Nanobody variants against a Methanosphaera barstar domain

This site on a barstar (barnase inhibitor) domain-containing protein from Methanosphaera posed a problem of mixed chemistry. Its helices and loops set charged and hydrophobic side chains beside exposed backbone, so a binder had to cover greasy surface without stranding polar groups away from water.

Target sequence: MKYLEINGKMIRKDPVYYLQDVLEYPEYDGSYDKIEQFLENIDEACEIHFINTKCIAGALLDVFISAGEKSDNLTVLIDD

Starting nanobody: QVQLVESGGGLVQPGGSLRLSCAASGFTLSDYAMNWVRQPPGKGLEWVSGISAIHGFKTYADSVEGRFTIIRDNDKKMVYLQMTSLKTEDTAVYYCAREDADSILPILEGLDVEGQGTQVTVSS

Predicted structure:
Amino acid sequence: MKYLEINGKMIRKDPVYYLQDVLEYPEYDGSYDKIEQFLENIDEACEIHFINTKCIAGALLDVFISAGEKSDNLTVLIDD
Amino acid sequence: QVQLVESGGGLVQPGGSLRLSCAASGFTLSDYAMNWVRQPPGKGLEWVSGISAIHGFKTYADSVEGRFTIIRDNDKKMVYLQMTSLKTEDTAVYYCAREDADSILPILEGLDVEGQGTQVTVSS
């Protein structure tokens, strides 16, 4: 089981760099398509926990939540 | 043309309630995350609340959580902000704003359309 925490305060500071780092995805370019592709290709059991979701883009939350609903491997939780 | 029109502001006493309305036109409301932001007198913009497009996930600033509710009605092309337990600190011009669909920027930096605003004044 892989566990990732995504902190909205860090997204607010530098969303592209932070997501490259926390997802271990250095090729990420800031697009929603790349995040969607990354999440679809997760091939091990994974939990992603969002904290501090205030002031982050709703579309970003939707992309992650939708990916968790479609994937057998991925669970996305909002822990605010 | 894309347009957001806020209404429902007014003068209210502390502890009172108001419901703000935002009429959306010129775009498919259900495709966009929507937000309320406010500008207190003499201060910069402050994010208040948001609702995501697909899952309807609602978020609130700490200062309003438990008191304000954001509501989306895609069929009527309306967004609302139900405000209760109003405080003098809630005095501001309130704006409805559409989130840029192509940007992952934080909400205040990633808004692409906002209305003209509606004044809320909370005073004894």

All structures and binding effects here were predicted by computation, and none was an experimental finding. Numbering ran sequentially along each chain, not by an antibody scheme. Each mutant was built on and compared with the baseline, the best design up to that point.

The first mutant combined E99I and I104H. The binder's Glu99 had rested against target Ala57 and hydrogen-bonded to the backbone of Gly58 and Ala59, while its Ile104 lay against target Pro15, Tyr28 and Tyr32. Predicted affinity declined from the baseline. No reliable bound structure emerged, but lost hydrogen bonds or added polarity in a hydrophobic patch could each have contributed.

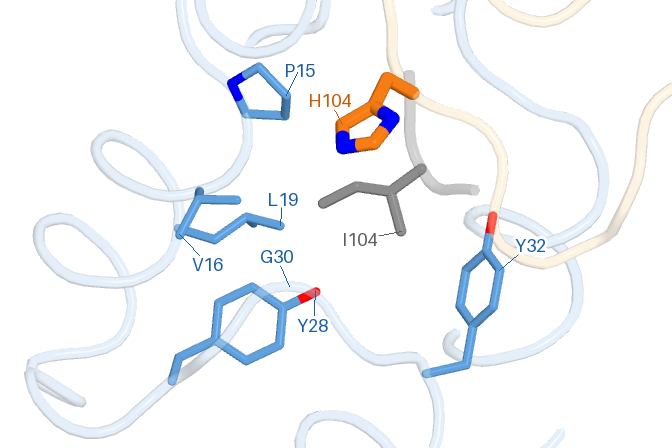
I104H laid onto the earlier design's pose, with the old side chain gray, the new one orange, and target residues including Pro15, Tyr28 and Tyr32 blue. The close-ups each come from a single predicted structure, whose polar contacts are dashed; some don't hold up in repeat predictions, and the text doesn't count them.

I54H and E99F replaced Glu99 again, along with Ile54, which had touched target Asp62 and bonded to it through the binder backbone. Taken together, they appeared to disfavor modelled binding. The complex could not be placed with confidence, though phenylalanine could not have accepted the hydrogen bonds that glutamate did.

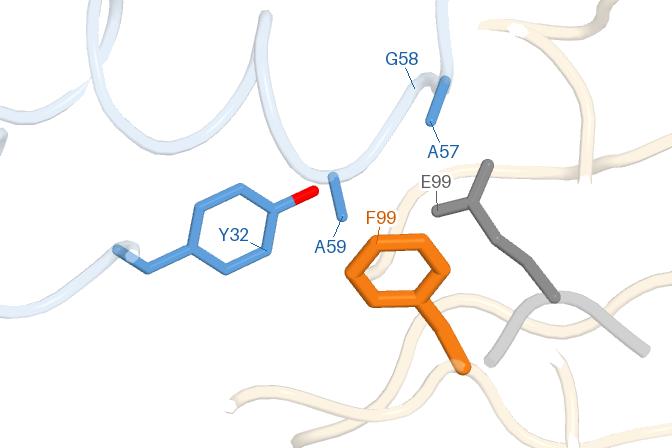
E99F beside target Tyr32, Ala57, Gly58 and Ala59.

S52K and I54V altered neighbors of target Asp62; the binder's Ser52 had hydrogen-bonded to it while sitting against target Gly58. This mutant was predicted to bind less readily. Its position was uncertain, but lysine may have been too long for the serine's space.

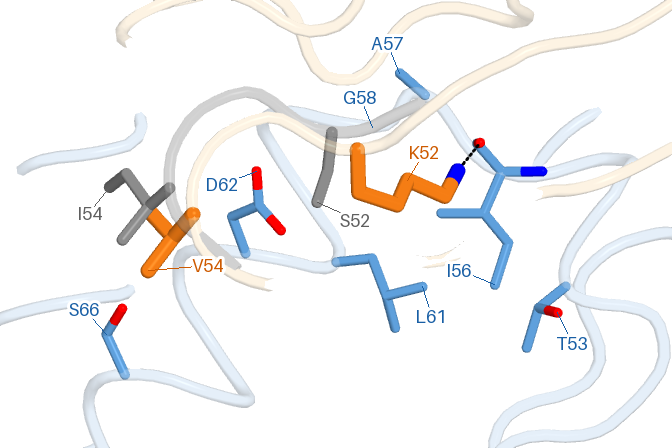
S52K and I54V near target Gly58, Leu61 and Asp62.

S52K was then paired with S103G, at a serine whose backbone had bonded to target Tyr32. Computed affinity declined, with no dependable pose. The shared lysine was a suspect, although glycine could also have loosened the binder's loop.

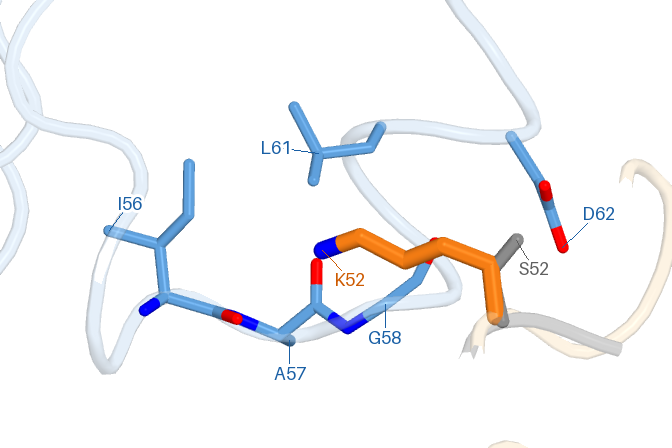
S52K laid onto the earlier design's pose, near target Gly58 and Asp62.

I54V and E99R shortened the side chain against target Asp62 and reversed the charge facing target Gly58 and Ala59. The target was expected to be held more weakly. The geometry was unresolved, but arginine seemed a poor partner for the backbone NH groups at the start of a helix.

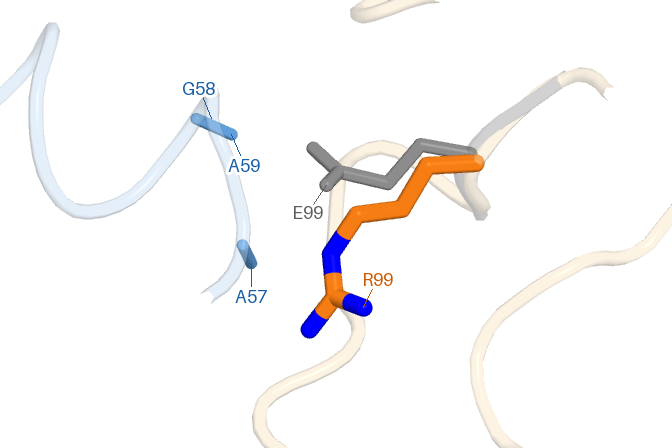
E99R laid onto the earlier design's pose, by target Ala57, Gly58 and Ala59.

S52R and I54P replaced the serine and isoleucine bonded to target Asp62. The computed verdict was detrimental, and no convincing complex formed. Arginine may have crowded the site, while proline lacked a backbone NH to offer the aspartate.

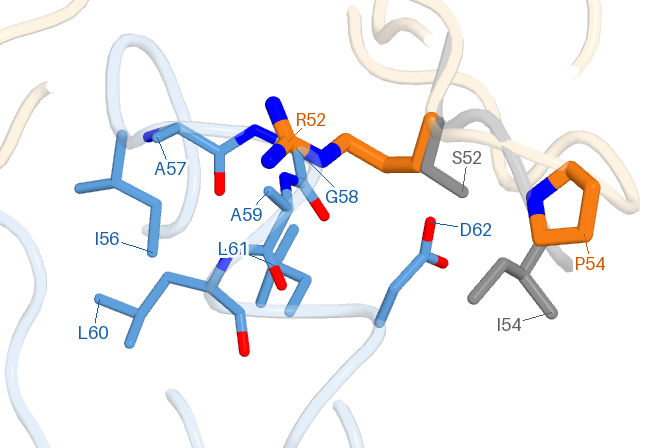
S52R and I54P laid onto the earlier design's pose, alongside target Ile56 through Asp62.

H55N came with I107M. The binder's His55 had contacted target Asp62 and Ile65, with hydrogen bonds to Asp62, Ser66 and Glu69, and its Ile107 had touched target Ile56. Predicted affinity fell below the baseline, which was still the starting design. No trustworthy pose was available, but asparagine might have lacked the histidine's reach.

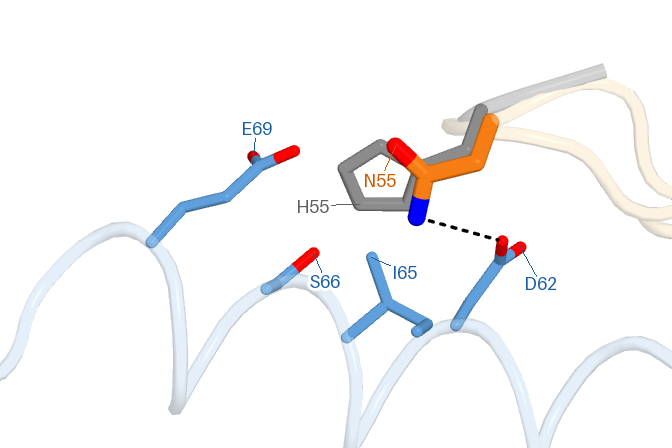
H55N with target Asp62, Ile65, Ser66 and Glu69.

F57I and S103I replaced a ring lying on target Leu61 and Ile78 and the serine bonded to target Tyr32. Together they appeared to favor modelled binding strongly, and the mutant became the baseline. Ile57 kept the ring's contacts and added target Ile65, while Ile103 met target Gly30. Backbone-to-backbone hydrogen bonds joined binder Asp102 to target Tyr32 and binder Ile104 to target Gly30, and Ile104 also reached target Leu60. Binder Pro106 and Ile107 left target Arg12 and Ile56, respectively. A reseated loop plausibly explained the gain, though neither change could be credited alone.

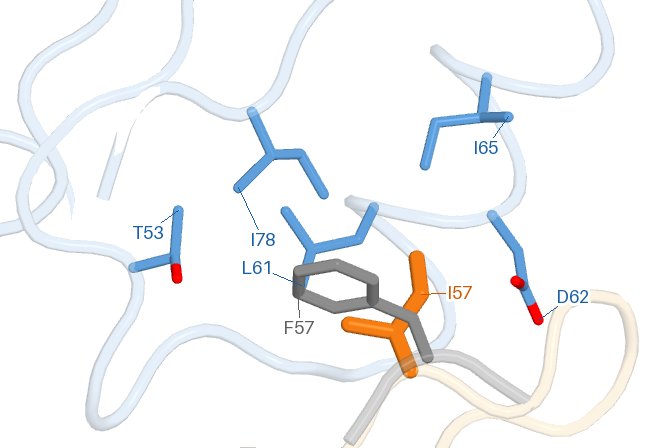
F57I among target Leu61, Ile65 and Ile78.

D100N neutralized a binder aspartate that had no persistent target contact. The mutant was predicted to bind more readily and was carried forward. Asn100 only grazed target Tyr32 and Ala59, and binder Ile57 lost target Ile78. These contacts explained little; shedding negative charge near an acidic target may have helped.

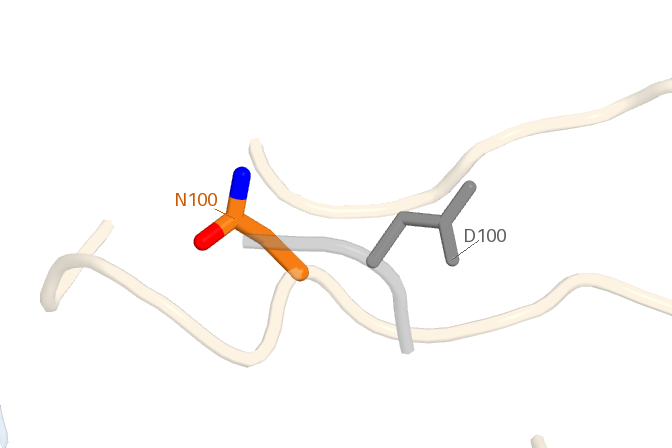
D100N, with no target residue close enough to draw.

I104W enlarged the residue nestled among target Pro15, Tyr28, Tyr32 and Leu60 and backbone-bonded to Gly30. Computed affinity declined sharply. No reliable pose remained, suggesting that the indole was too bulky for this pocket.

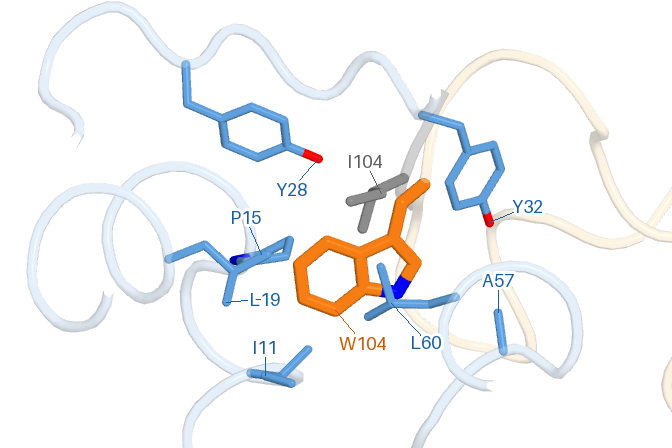
I104W amid target Pro15, Tyr28, Tyr32 and Leu60.

A101G trimmed an alanine that had only brushed target Tyr32. With this change, the target was expected to be held more weakly. Gly101 kept that light touch and binder Ile57 regained target Ile78, so contacts did not explain the decline. Extra loop flexibility was a possible cause.

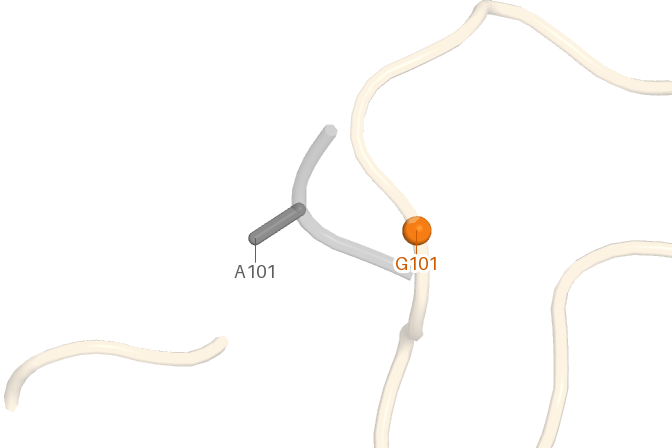
A101G, with the old binder laid onto the new pose and no target residue near enough to draw.

A53V added branching to a residue whose backbone had bonded to target Asp62. The prediction was strongly detrimental. That bond survived and binder Ile107 regained target Ile56, but binder Ala33 lost target Gly58. The added bulk may have nudged the neighboring loops out of place.

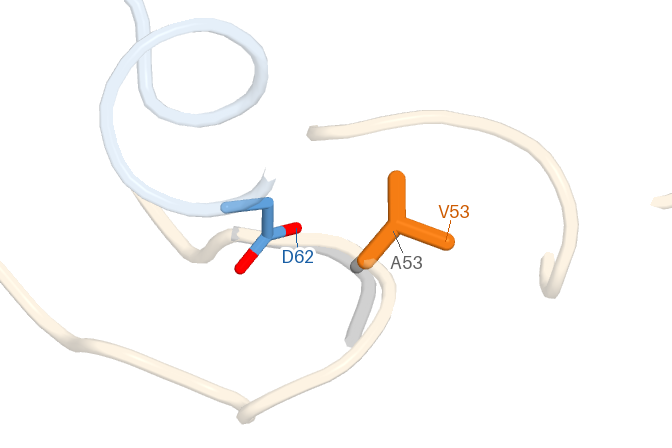
A53V next to target Asp62.

D102V and I107W came together. Binder Asp102 had shared a backbone bond with target Tyr32, and Ile107 by then lay against target Cys55 and Ala57. Predicted affinity improved, making this the new baseline. Val102 kept the bond, while Trp107 spread over target Arg12, Lys54, Cys55 and Ile56 and formed a backbone-to-backbone bond with Arg12. Binder Ile104 traded packing against target Tyr28 for Gly30. The broad indole contact offered a likely reason, but removing another negative charge could also have mattered.

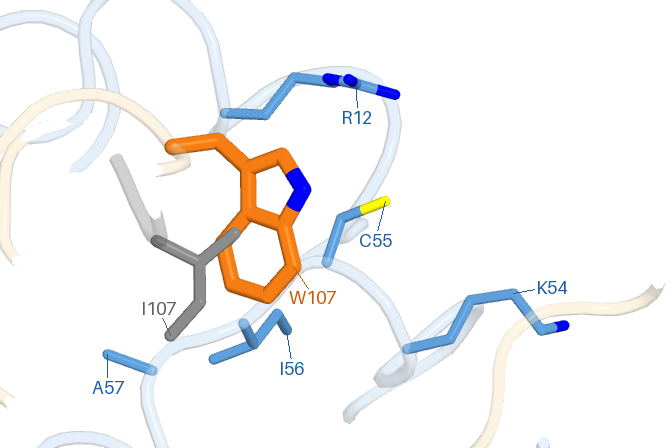
I107W against target Arg12, Lys54, Cys55 and Ile56.

V102D and W107P restored the aspartate beside target Tyr32 and replaced the tryptophan spanning target Arg12 and Lys54 through Ile56. The pair appeared to disfavor modelled binding heavily. Asp102 held its backbone bond, Pro107 touched only target Arg12, and binder Ile104 shifted its packing from target Gly30 back to Tyr28. Losing the tryptophan's coverage and backbone bond probably hurt, perhaps alongside the returning charge.

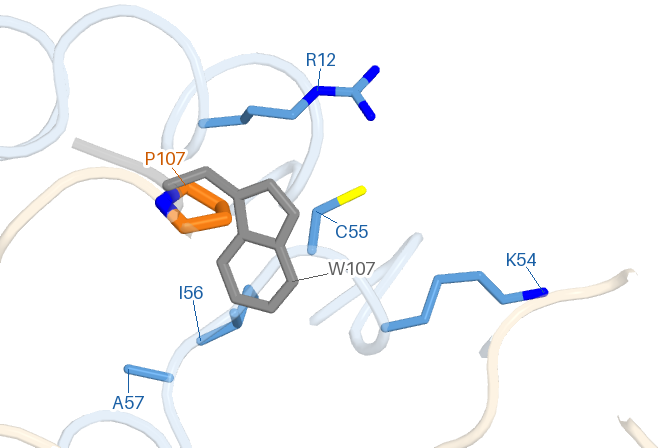
W107P near target Arg12 and Lys54 through Ala57.

I54L and W107P replaced the same tryptophan and the isoleucine against target Asp62. The mutant was predicted to bind far less readily and could not be positioned reliably. Since Val102 was retained, suspicion of the proline grew, although the leucine's share remained unknown.

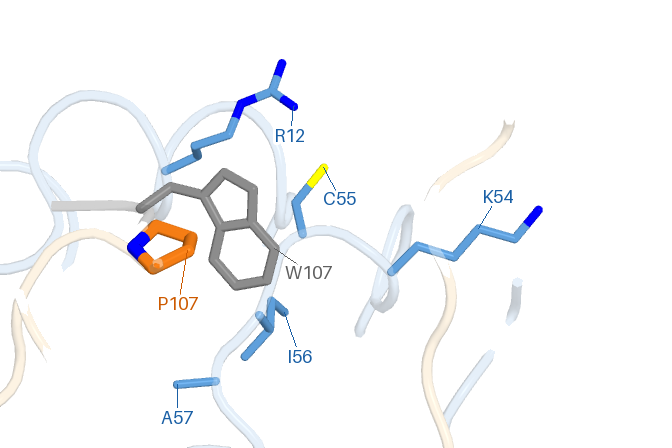
W107P with target Arg12, Cys55 and Ile56.

T59S removed a methyl group from a threonine touching target Lys54. Computed affinity held about steady, and the baseline kept threonine. Ser59 made no lasting contact, but the backbone of binder Tyr60 gained a hydrogen bond to that lysine, possibly compensating.

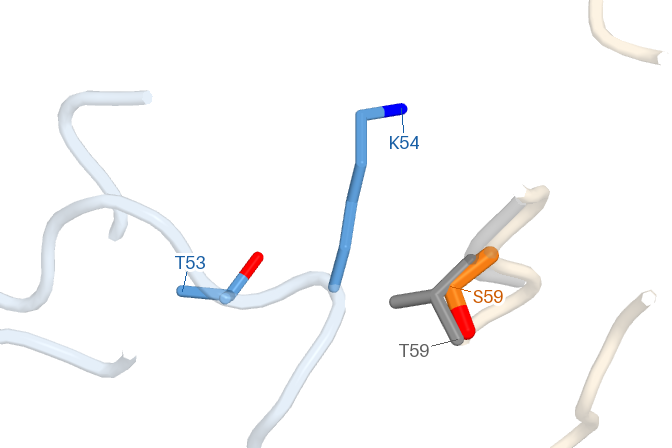
T59S beside target Thr53 and Lys54.

The best design overall carried F57I, D100N, D102V, S103I and I107W. It ranked far above the start in predicted binding, with a confidently modelled interface.

Final nanobody: QVQLVESGGGLVQPGGSLRLSCAASGFTLSDYAMNWVRQPPGKGLEWVSGISAIHGIKTYADSVEGRFTIIRDNDKKMVYLQMTSLKTEDTAVYYCARENAVIILPWLEGLDVEGQGTQVTVSS

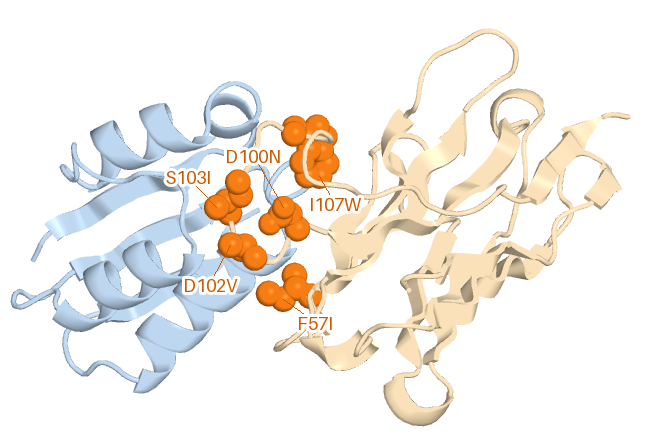
The whole final complex, with the target pale blue, the binder pale orange and side chains differing from the start as orange spheres.

Overall, the predictions favored keeping binder Ser52, Ala53, Ile54 and His55 hydrogen-bonded around target Asp62, with small side chains at 52 and 53, and a carboxylate at binder 99 facing the backbone of target Gly58 and Ala59. They favored isoleucine at binder 57 against target Leu61 and Ile65, introduced jointly with isoleucine at 103, and a medium-sized hydrophobe at 104 among target Pro15, Tyr32 and Leu60. The preferred loop paired its backbone with target Gly30 and Tyr32, carried neutral residues at 100 and 102, and laid a broad aromatic at 107 across target Arg12 and Lys54 through Ile56. Binder position 59 accepted threonine or serine. The clearest things to avoid were valine at 53, tryptophan at 104 and glycine at 101. Long basic residues at 52, replacements for Ile54, His55 or Glu99, and proline at 107 were also disfavored, though only ever tested alongside another change.